Student: The target is the hydrogenase maturation factor HypA, from the Terrabacteria group: MHEMGITQGILDASFEAAEAAGAKRIIDIRISVGELTEVVDFALQFAFEALTPGTLAEGATLTVNHVSARSHCNACGEDYEHDRFQMVCPRCDGFDVSLLQGRELQIDSIETEDDVEDDVPSPETAQE

The starting design is a 66-residue minibinder: QSPLEIYERAKRLALRLGIPFKERERPEVSATVEPDLDGEYNVYTLFYKEGNRIHADYVDIPKSAQ

Here is the predicted structure of the unmutated complex.
Amino acid sequence: MHEMGITQGILDASFEAAEAAGAKRIIDIRISVGELTEVVDFALQFAFEALTPGTLAEGATLTVNHVSARSHCNACGEDYEHDRFQMVCPRCDGFDVSLLQGRELQIDSIETEDDVEDDVPSPETAQE
Amino acid sequence: QSPLEIYERAKRLALRLGIPFKERERPEVSATVEPDLDGEYNVYTLFYKEGNRIHADYVDIPKSAQ
Repeated sequence: MHEMGITQGILDASFEAAEAAGAKRIIDIRISVGELTEVVDFALQFAFEALTPGTLAEGATLTVNHVSARSHCNACGEDYEHDRFQMVCPRCDGFDVSLLQGRELQIDSIETEDDVEDDVPSPETAQE
Repeated sequence: QSPLEIYERAKRLALRLGIPFKERERPEVSATVEPDLDGEYNVYTLFYKEGNRIHADYVDIPKSAQ
């Protein structure tokens, strides 16, 4: 898995959304990264710093929300948190389990700065 | 395919399949659909603006259902 390519994909999606919203700058990008992706946080941050200069996201922060792995045991109905190495339900030792979360690699939100150069009026300043 | 067309397709498919669909009051600013890594799902990404924040909602629709 290439953190540089992952980060570029996150930035491309963020640029498209921010441009569609009329923003001139991205201040912060919040993402969720599941434990089972094995994505290295340092490598994401390094890639982000390398790819953002000269873009809408220059000087922005990348905020990573880490998501624990959780599964459901289909045999006994128990939901449980686990790590990458948990192969069985901890209650009944069954193998019939379904992953509920832990493979996330997605944008949660993007904080932007409004385009002040267009003098787009706020509702208060556009009032006549 | 416009963001509205992508949104309505995601909503229609989710309702038909009983997949939870989060409706927001604000219009979406962007929407995309891409296959997942294994190619079994189409992942709909719906971006919504609220003030200075753009939120992303995800809906995973099995390709077999489309």

Where do they meet?

Tutor: The binder's third strand pairs with a target strand, with backbone hydrogen bonds from binder N52, I54 and A56 to target T112, I110 and D108. Binder F47 and I54 also rest against a target helix around A17. All structures and binding effects here are computed, not measured. Each trial makes replacements in the template, the best design so far.

Student: Does the binder bind better with F47->K and R53->Y?

Tutor: No, it is predicted to bind far worse. In the template, F47 lies against target A17 and I107, while R53 hydrogen-bonds to target S109 and forms a salt bridge with E111. The variant has no reliable placement. A charge on that nonpolar patch is plausibly costly, but either replacement could be responsible.

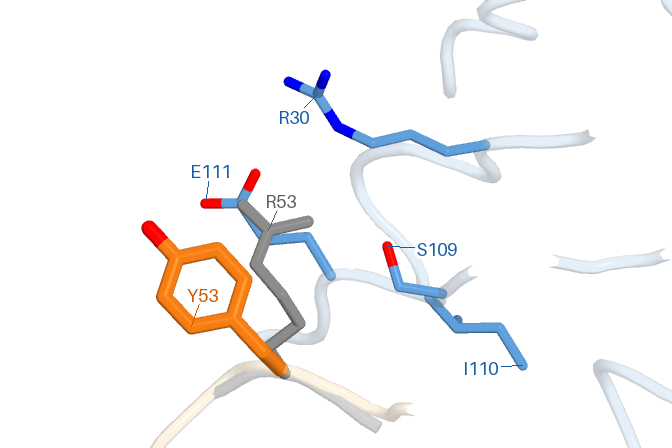
R53->Y overlaid on the template's pose, with the old side chain gray, the new one orange and target R30, S109, I110 and E111 blue. Each close-up shows one of several predicted models, with close polar atoms joined by dashes; the text goes by what most predictions agree on, which may be fewer bonds.

Student: Is the H55->I variant going to bind worse?

Tutor: Yes, far worse in the prediction. H55 only grazes target D108 and S109, and the variant cannot be placed with confidence. Such light contacts do not explain so large a loss.

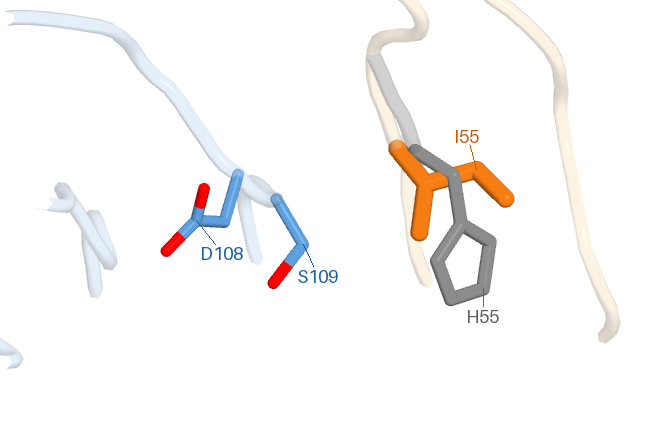
H55->I overlaid on the template's pose, beside target D108 and S109.

Student: With I54->K and A56->S, is the binder a weaker or stronger partner?

Tutor: Much weaker, the prediction suggests, with no dependable bound arrangement. I54 sits among target A17, A18, A21 and T112, and both replaced residues take part in strand pairing. Polar side chains probably suit this sheltered face poorly, particularly a charged lysine.

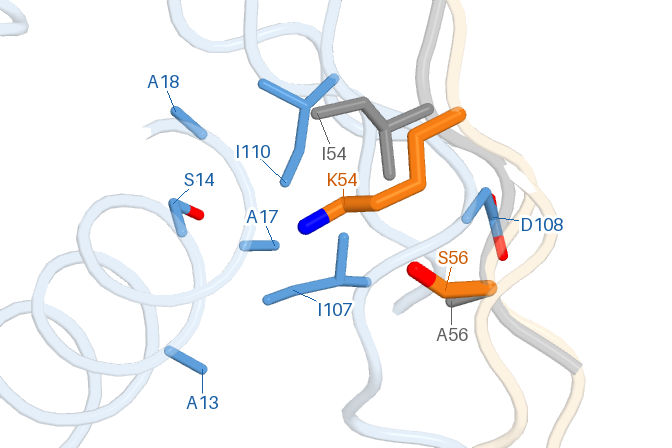
I54->K and A56->S overlaid on the template's pose, near target A17, A18, D108 and I110.

Student: Judge L17->N with N52->R: does binding drop?

Tutor: No, predicted binding holds steady, and the template stays. Binder position 17 has no lasting target contact either way. R52 keeps the hydrogen bonds that N52 makes to target T112. These use the binder's backbone, which may be why the side chain can change.

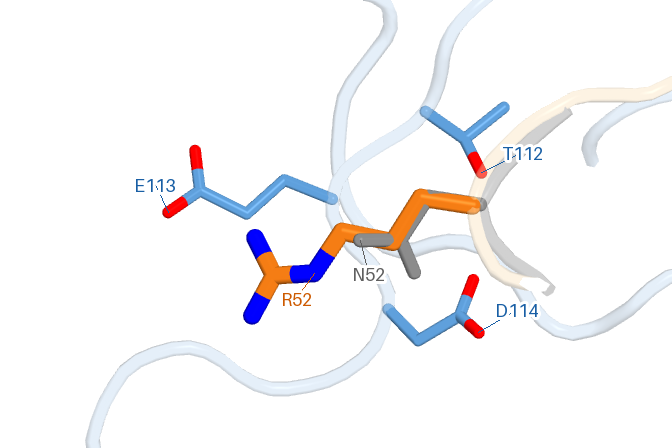
N52->R beside target T112, E113 and D114.

Student: Is Y58->P tolerated without loss of affinity?

Tutor: Yes, and predicted affinity even improves, so this becomes the template. Y58 touches target Q106 and I107 and hydrogen-bonds to the I107 backbone. Proline keeps only the Q106 contact, but binder loop residue L37 now settles against target I6, T37 and L105. Removing the bulky ring may let that loop approach.

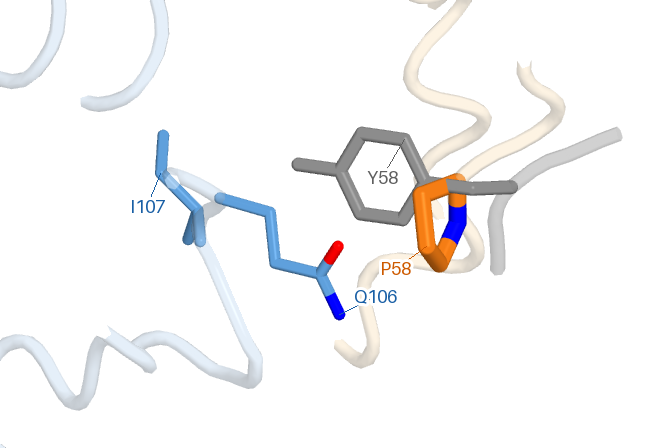
Y58->P beside target Q106 and I107.

Student: Does the binder do better with R53->F and I54->Y?

Tutor: No, computed binding is far worse, and no convincing complex emerges. R53 lies against target S109, and I54 against the alanines of the target helix. Two aromatic rings may crowd the paired strands, though their separate effects are unknown.

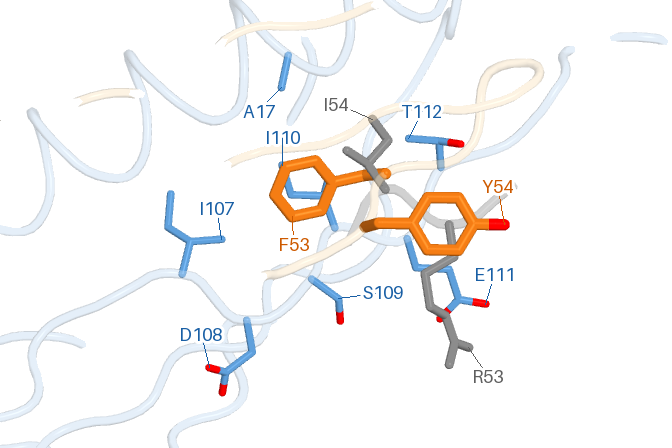
R53->F and I54->Y overlaid on the template's pose, near target A17 and I107 through T112.

Student: Is the variant with V29->L and L37->Y going to bind worse?

Tutor: Yes, it is expected to bind worse. On the binder's first strand, L29 adds target A20 to valine's contact with A21. Y37 keeps target T37 and L105 but loses I6, and binder A56 no longer leans on target D108. The polar ring may fit the loop's patch less well than leucine.

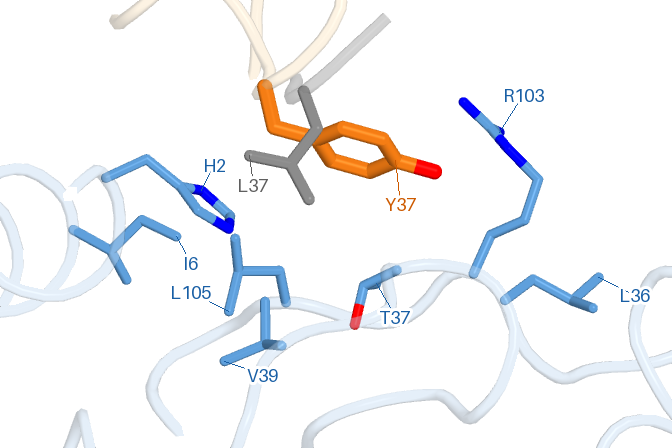
L37->Y among target H2, I6, T37, V39 and L105.

Student: Do F47->Y and A56->L make a weaker or stronger partner?

Tutor: A far weaker one, as modelled. In this template F47 spans target helix and strand, touching A13, A17, I107 and I110, whereas tyrosine reaches only A17 and A20. L56 keeps its backbone bond and touches target A17 and I107. Binder R53 gains a salt bridge to target D28, but binder S30 and L37 lose contacts. The added bulk may push the ring out of its groove.

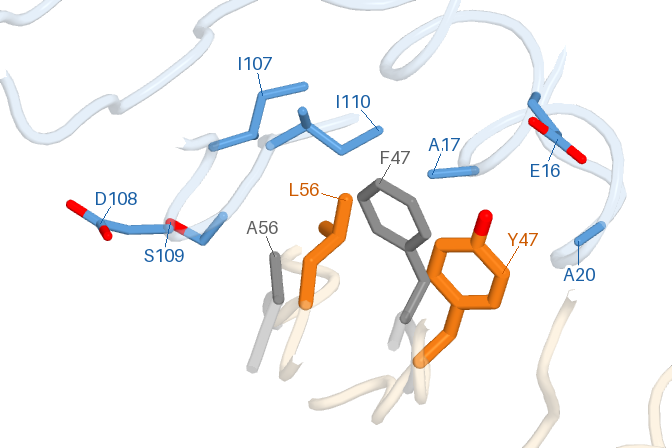
F47->Y and A56->L near target A17, A20, I107, D108 and I110.

Student: Judge F47->H with K49->R: does binding drop?

Tutor: Yes, predicted binding drops steeply, leaving the variant's position uncertain. K49 normally hydrogen-bonds to the backbone of target A21, while F47 fills the nonpolar groove. Histidine is smaller and more polar, so probably a poor filler, although arginine may share the blame.

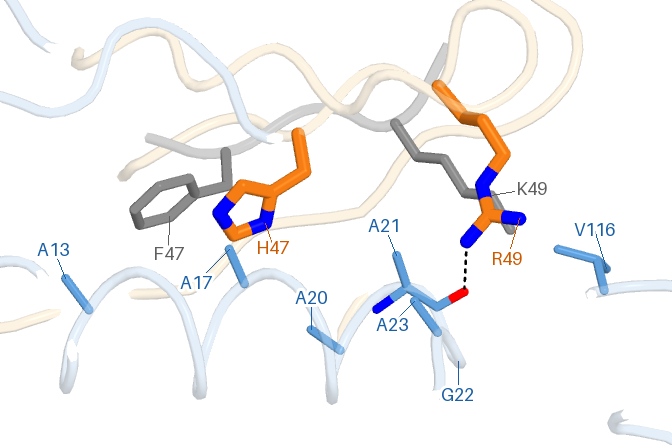
F47->H and K49->R near target A13, A17, A20 and A21.

Student: Are R53->A and I54->L tolerated without loss of affinity?

Tutor: No, much of the predicted affinity is lost. A53 gives up arginine's contact with target S109. L54 keeps the strand pairing and lies against target A17, A21 and I110, but leaves A18 and T112. Binder K49 also stops resting on target A21. Both the shortened side chain and the altered branching could matter.

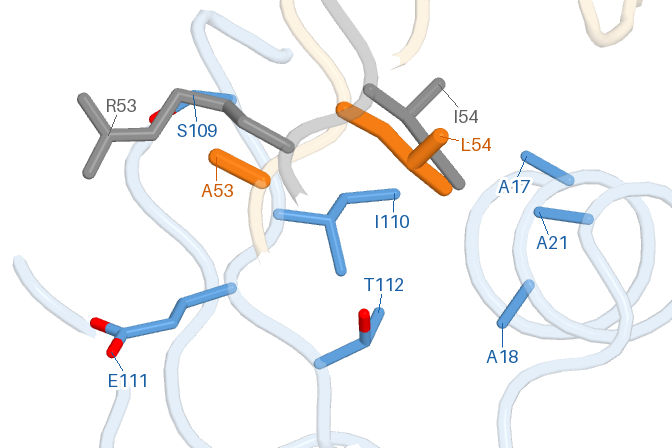
R53->A and I54->L near target A17, A18, A21 and S109 through T112.

Student: Does the binder bind better with K49->W and R53->Y?

Tutor: No, far worse by prediction, with no trustworthy structure for the complex. Tryptophan probably cannot reproduce lysine's hydrogen bond to target A21, and tyrosine replaces a flexible arginine lying along target S109. Neither effect is isolated.

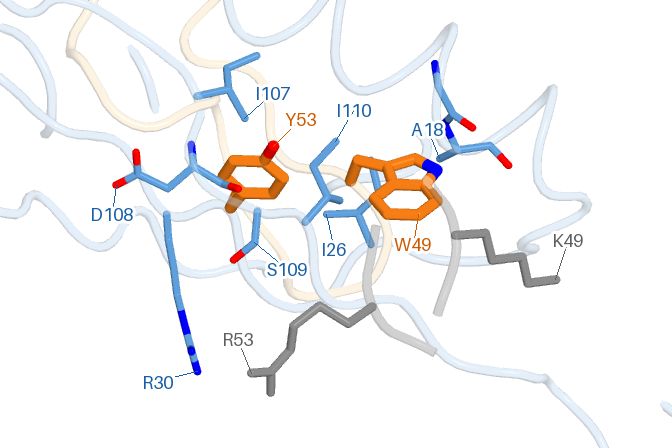
K49->W and R53->Y overlaid on the template's pose, near target A17, A18, R30 and S109.

Student: Is the variant with L37->M and H55->I going to bind worse?

Tutor: No, it is predicted to bind better, and both replacements enter the template. M37 keeps only target T37 of leucine's partners, and I55, like histidine, just brushes target D108 and S109. These contacts do not explain the gain. H55->I alone does badly in the starting design, so its effect seems to depend on the surrounding sequence.

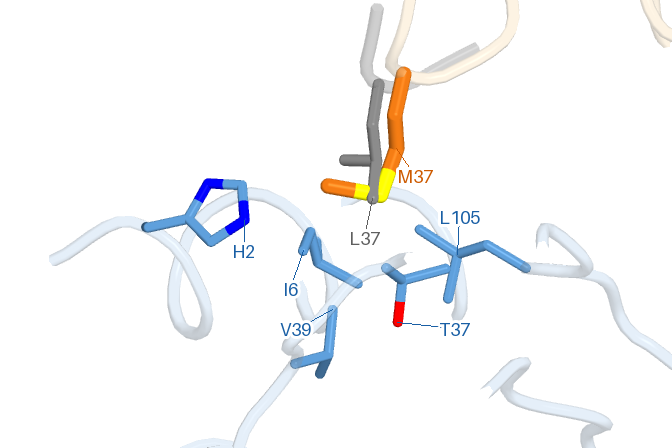
L37->M among target H2, I6, T37, V39 and L105.

Student: With T32->S and G51->E, is it a weaker or stronger partner?

Tutor: Weaker, it appears from the prediction. T32, on the first strand, skims target A13 and E16, and serine skims only A13. E51 comes just within reach of target D114, where glycine has no stable contact. Charge repulsion or lost loop flexibility might contribute, but the evidence is thin.

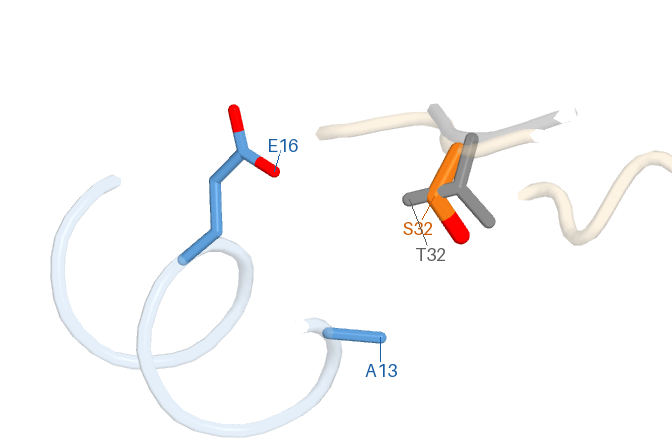
T32->S beside target A13 and E16.

Student: Judge K49->N with R53->V: does binding drop?

Tutor: Yes, computed binding drops sharply. N49 still touches target A21 but loses the hydrogen bond to its backbone. V53 gives up the salt bridge to target E111 and close contact with S109. Binder F47 gains target A13, yet that apparently cannot offset shortening two long, positive side chains.

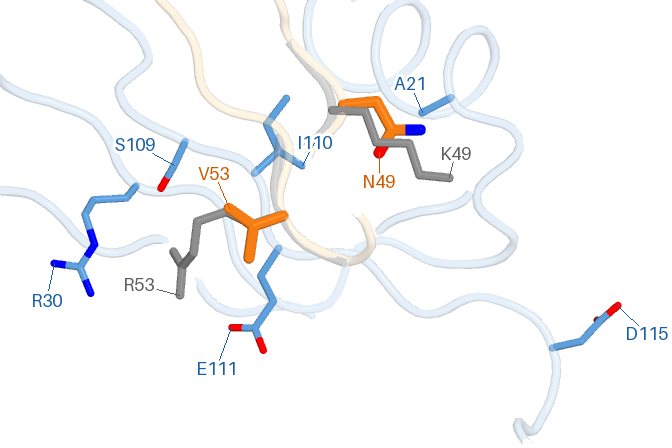
K49->N and R53->V near target A21, R30, S109 and E111.

Student: Are N52->R and P58->T tolerated without loss of affinity?

Tutor: Yes, modelled affinity even improves, and both join the template. R52 keeps the bonds to target T112, T58 touches target Q106 as proline does, and binder F47 regains target A13. Threonine generally suits a strand better than proline. N52->R looks neutral in its earlier pairing, which points toward threonine without proving it.

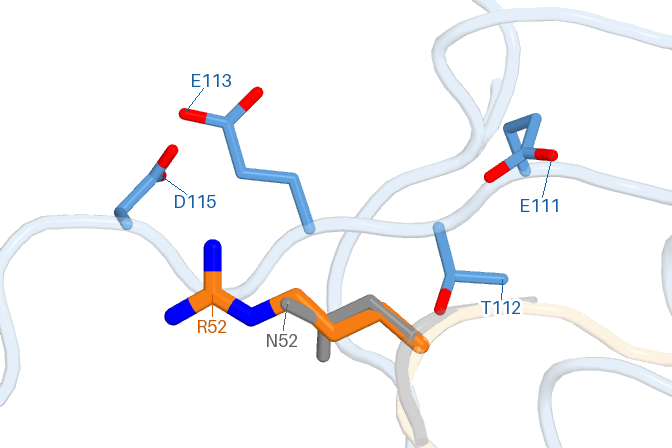
N52->R beside target E111, T112, E113 and D115.

Student: Does the binder bind better with F47->W?

Tutor: No, predicted binding is worse. Tryptophan touches the same target residues, A13, A17, I107 and I110. However, binder S30, M37 and K49 lose their packing against target A17, V39 and A21, respectively. The larger ring seems to prop the surrounding surfaces apart.

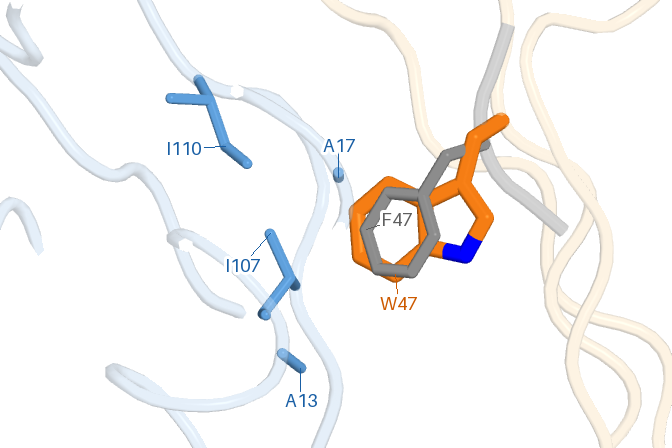
F47->W among target A13, A17, I107 and I110.

Student: Is the S30->K variant going to bind worse?

Tutor: Yes, worse as computed. On the first strand, lysine keeps serine's contact with target A17 and adds a salt bridge to E16. Binder V29 gains target A21, but binder F47 loses target A13. An exposed salt bridge may be worth less than a well-seated ring.

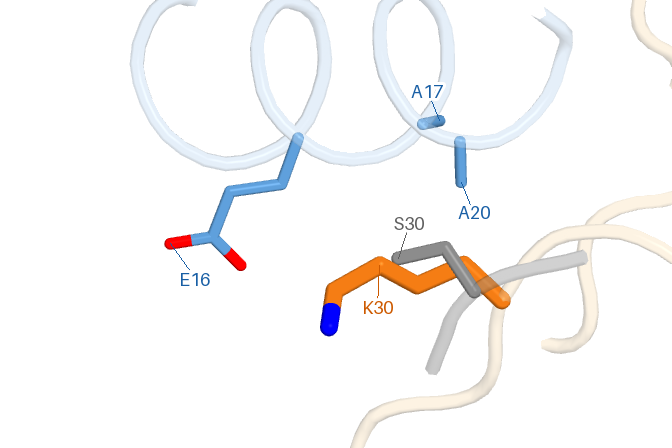
S30->K beside target E16, A17 and A20.

Student: Do E28->P, M37->L and I54->V make a weaker or stronger partner?

Tutor: Stronger, the prediction indicates, and all three enter the template. Binder position 28 has no steady target contact, though proline may stiffen its loop. M37 here touches target H2, T37, V39 and L105, while leucine touches I6, T37 and L105. V54 keeps its backbone bond and packing with target I110 but gives up A17, A18, A21 and T112. The design improves despite those lost contacts, and no single replacement can take the credit.

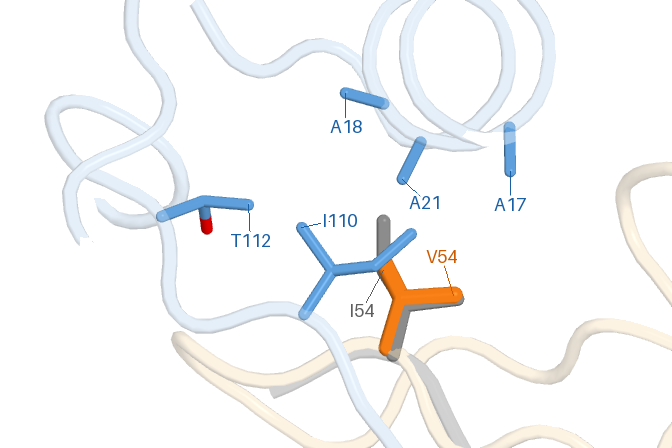
I54->V near target A17, A18, A21, I110 and T112.

Student: Are L37->Q and V54->F tolerated without loss of affinity?

Tutor: No, predicted affinity falls. Q37 hydrogen-bonds to target H2 and keeps L105, but loses I6 and T37. F54 reaches the target helix again, yet binder K49 loses its hydrogen bond to target A21, binder V29 leaves target A20, and binder D38 loses its salt bridge to target R103. The new contacts may come at the expense of more useful ones.

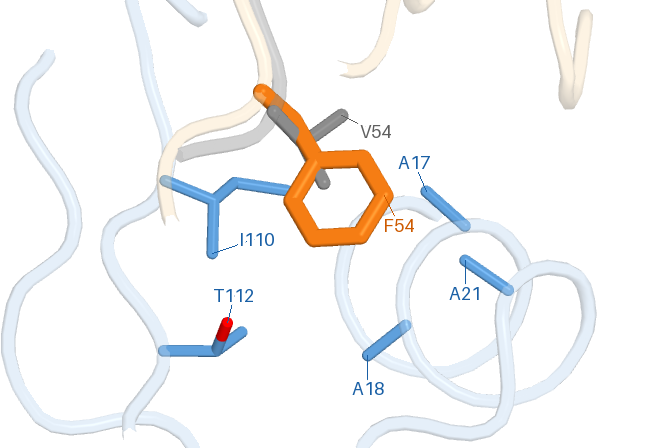
V54->F near target A17, A18, A21, I110 and T112.

Student: Which design is best overall?

Tutor: The template carrying E28->P, N52->R, I54->V, H55->I and Y58->T, with leucine back at 37. Its interface is confidently modelled, and it is predicted to bind far better than the start: QSPLEIYERAKRLALRLGIPFKERERPPVSATVEPDLDGEYNVYTLFYKEGRRVIADTVDIPKSAQ

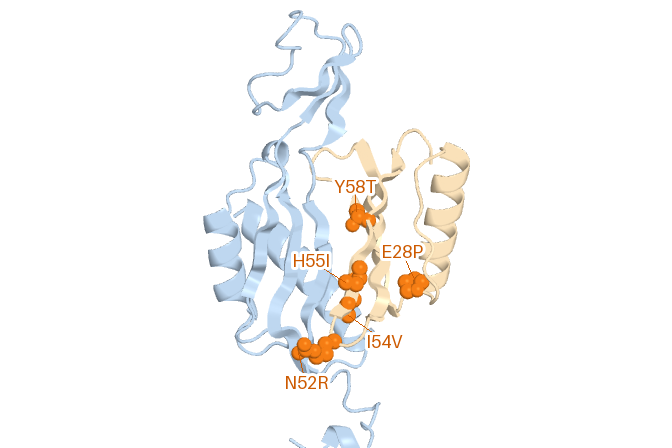
The whole final complex, with the target pale blue, the binder pale orange and side chains that differ from the start as orange spheres.

Student: What does this target want from a binder?

Tutor: The predictions favor a paired strand, with binder positions 52, 54 and 56 bonded to the backbone of target T112, I110 and D108. They favor compact side chains there, valine at 54 and alanine at 56, with threonine at 58 against target Q106. Phenylalanine at binder 47 fills the groove between target helix and strand, and leucine or methionine at binder 37 covers the patch around target T37. At the rim, the long, positive side chains of binder K49 and R53 reach the target's A21 backbone and E111, while binder D38 pairs with target R103.

The predictions disfavor tryptophan at 47, lysine at 30 and tyrosine at 58. Less certainly, since these replacements come in pairs, they also disfavor polar residues at 37 or 47, bulky or polar ones at 54 and 56, and giving up K49 or R53.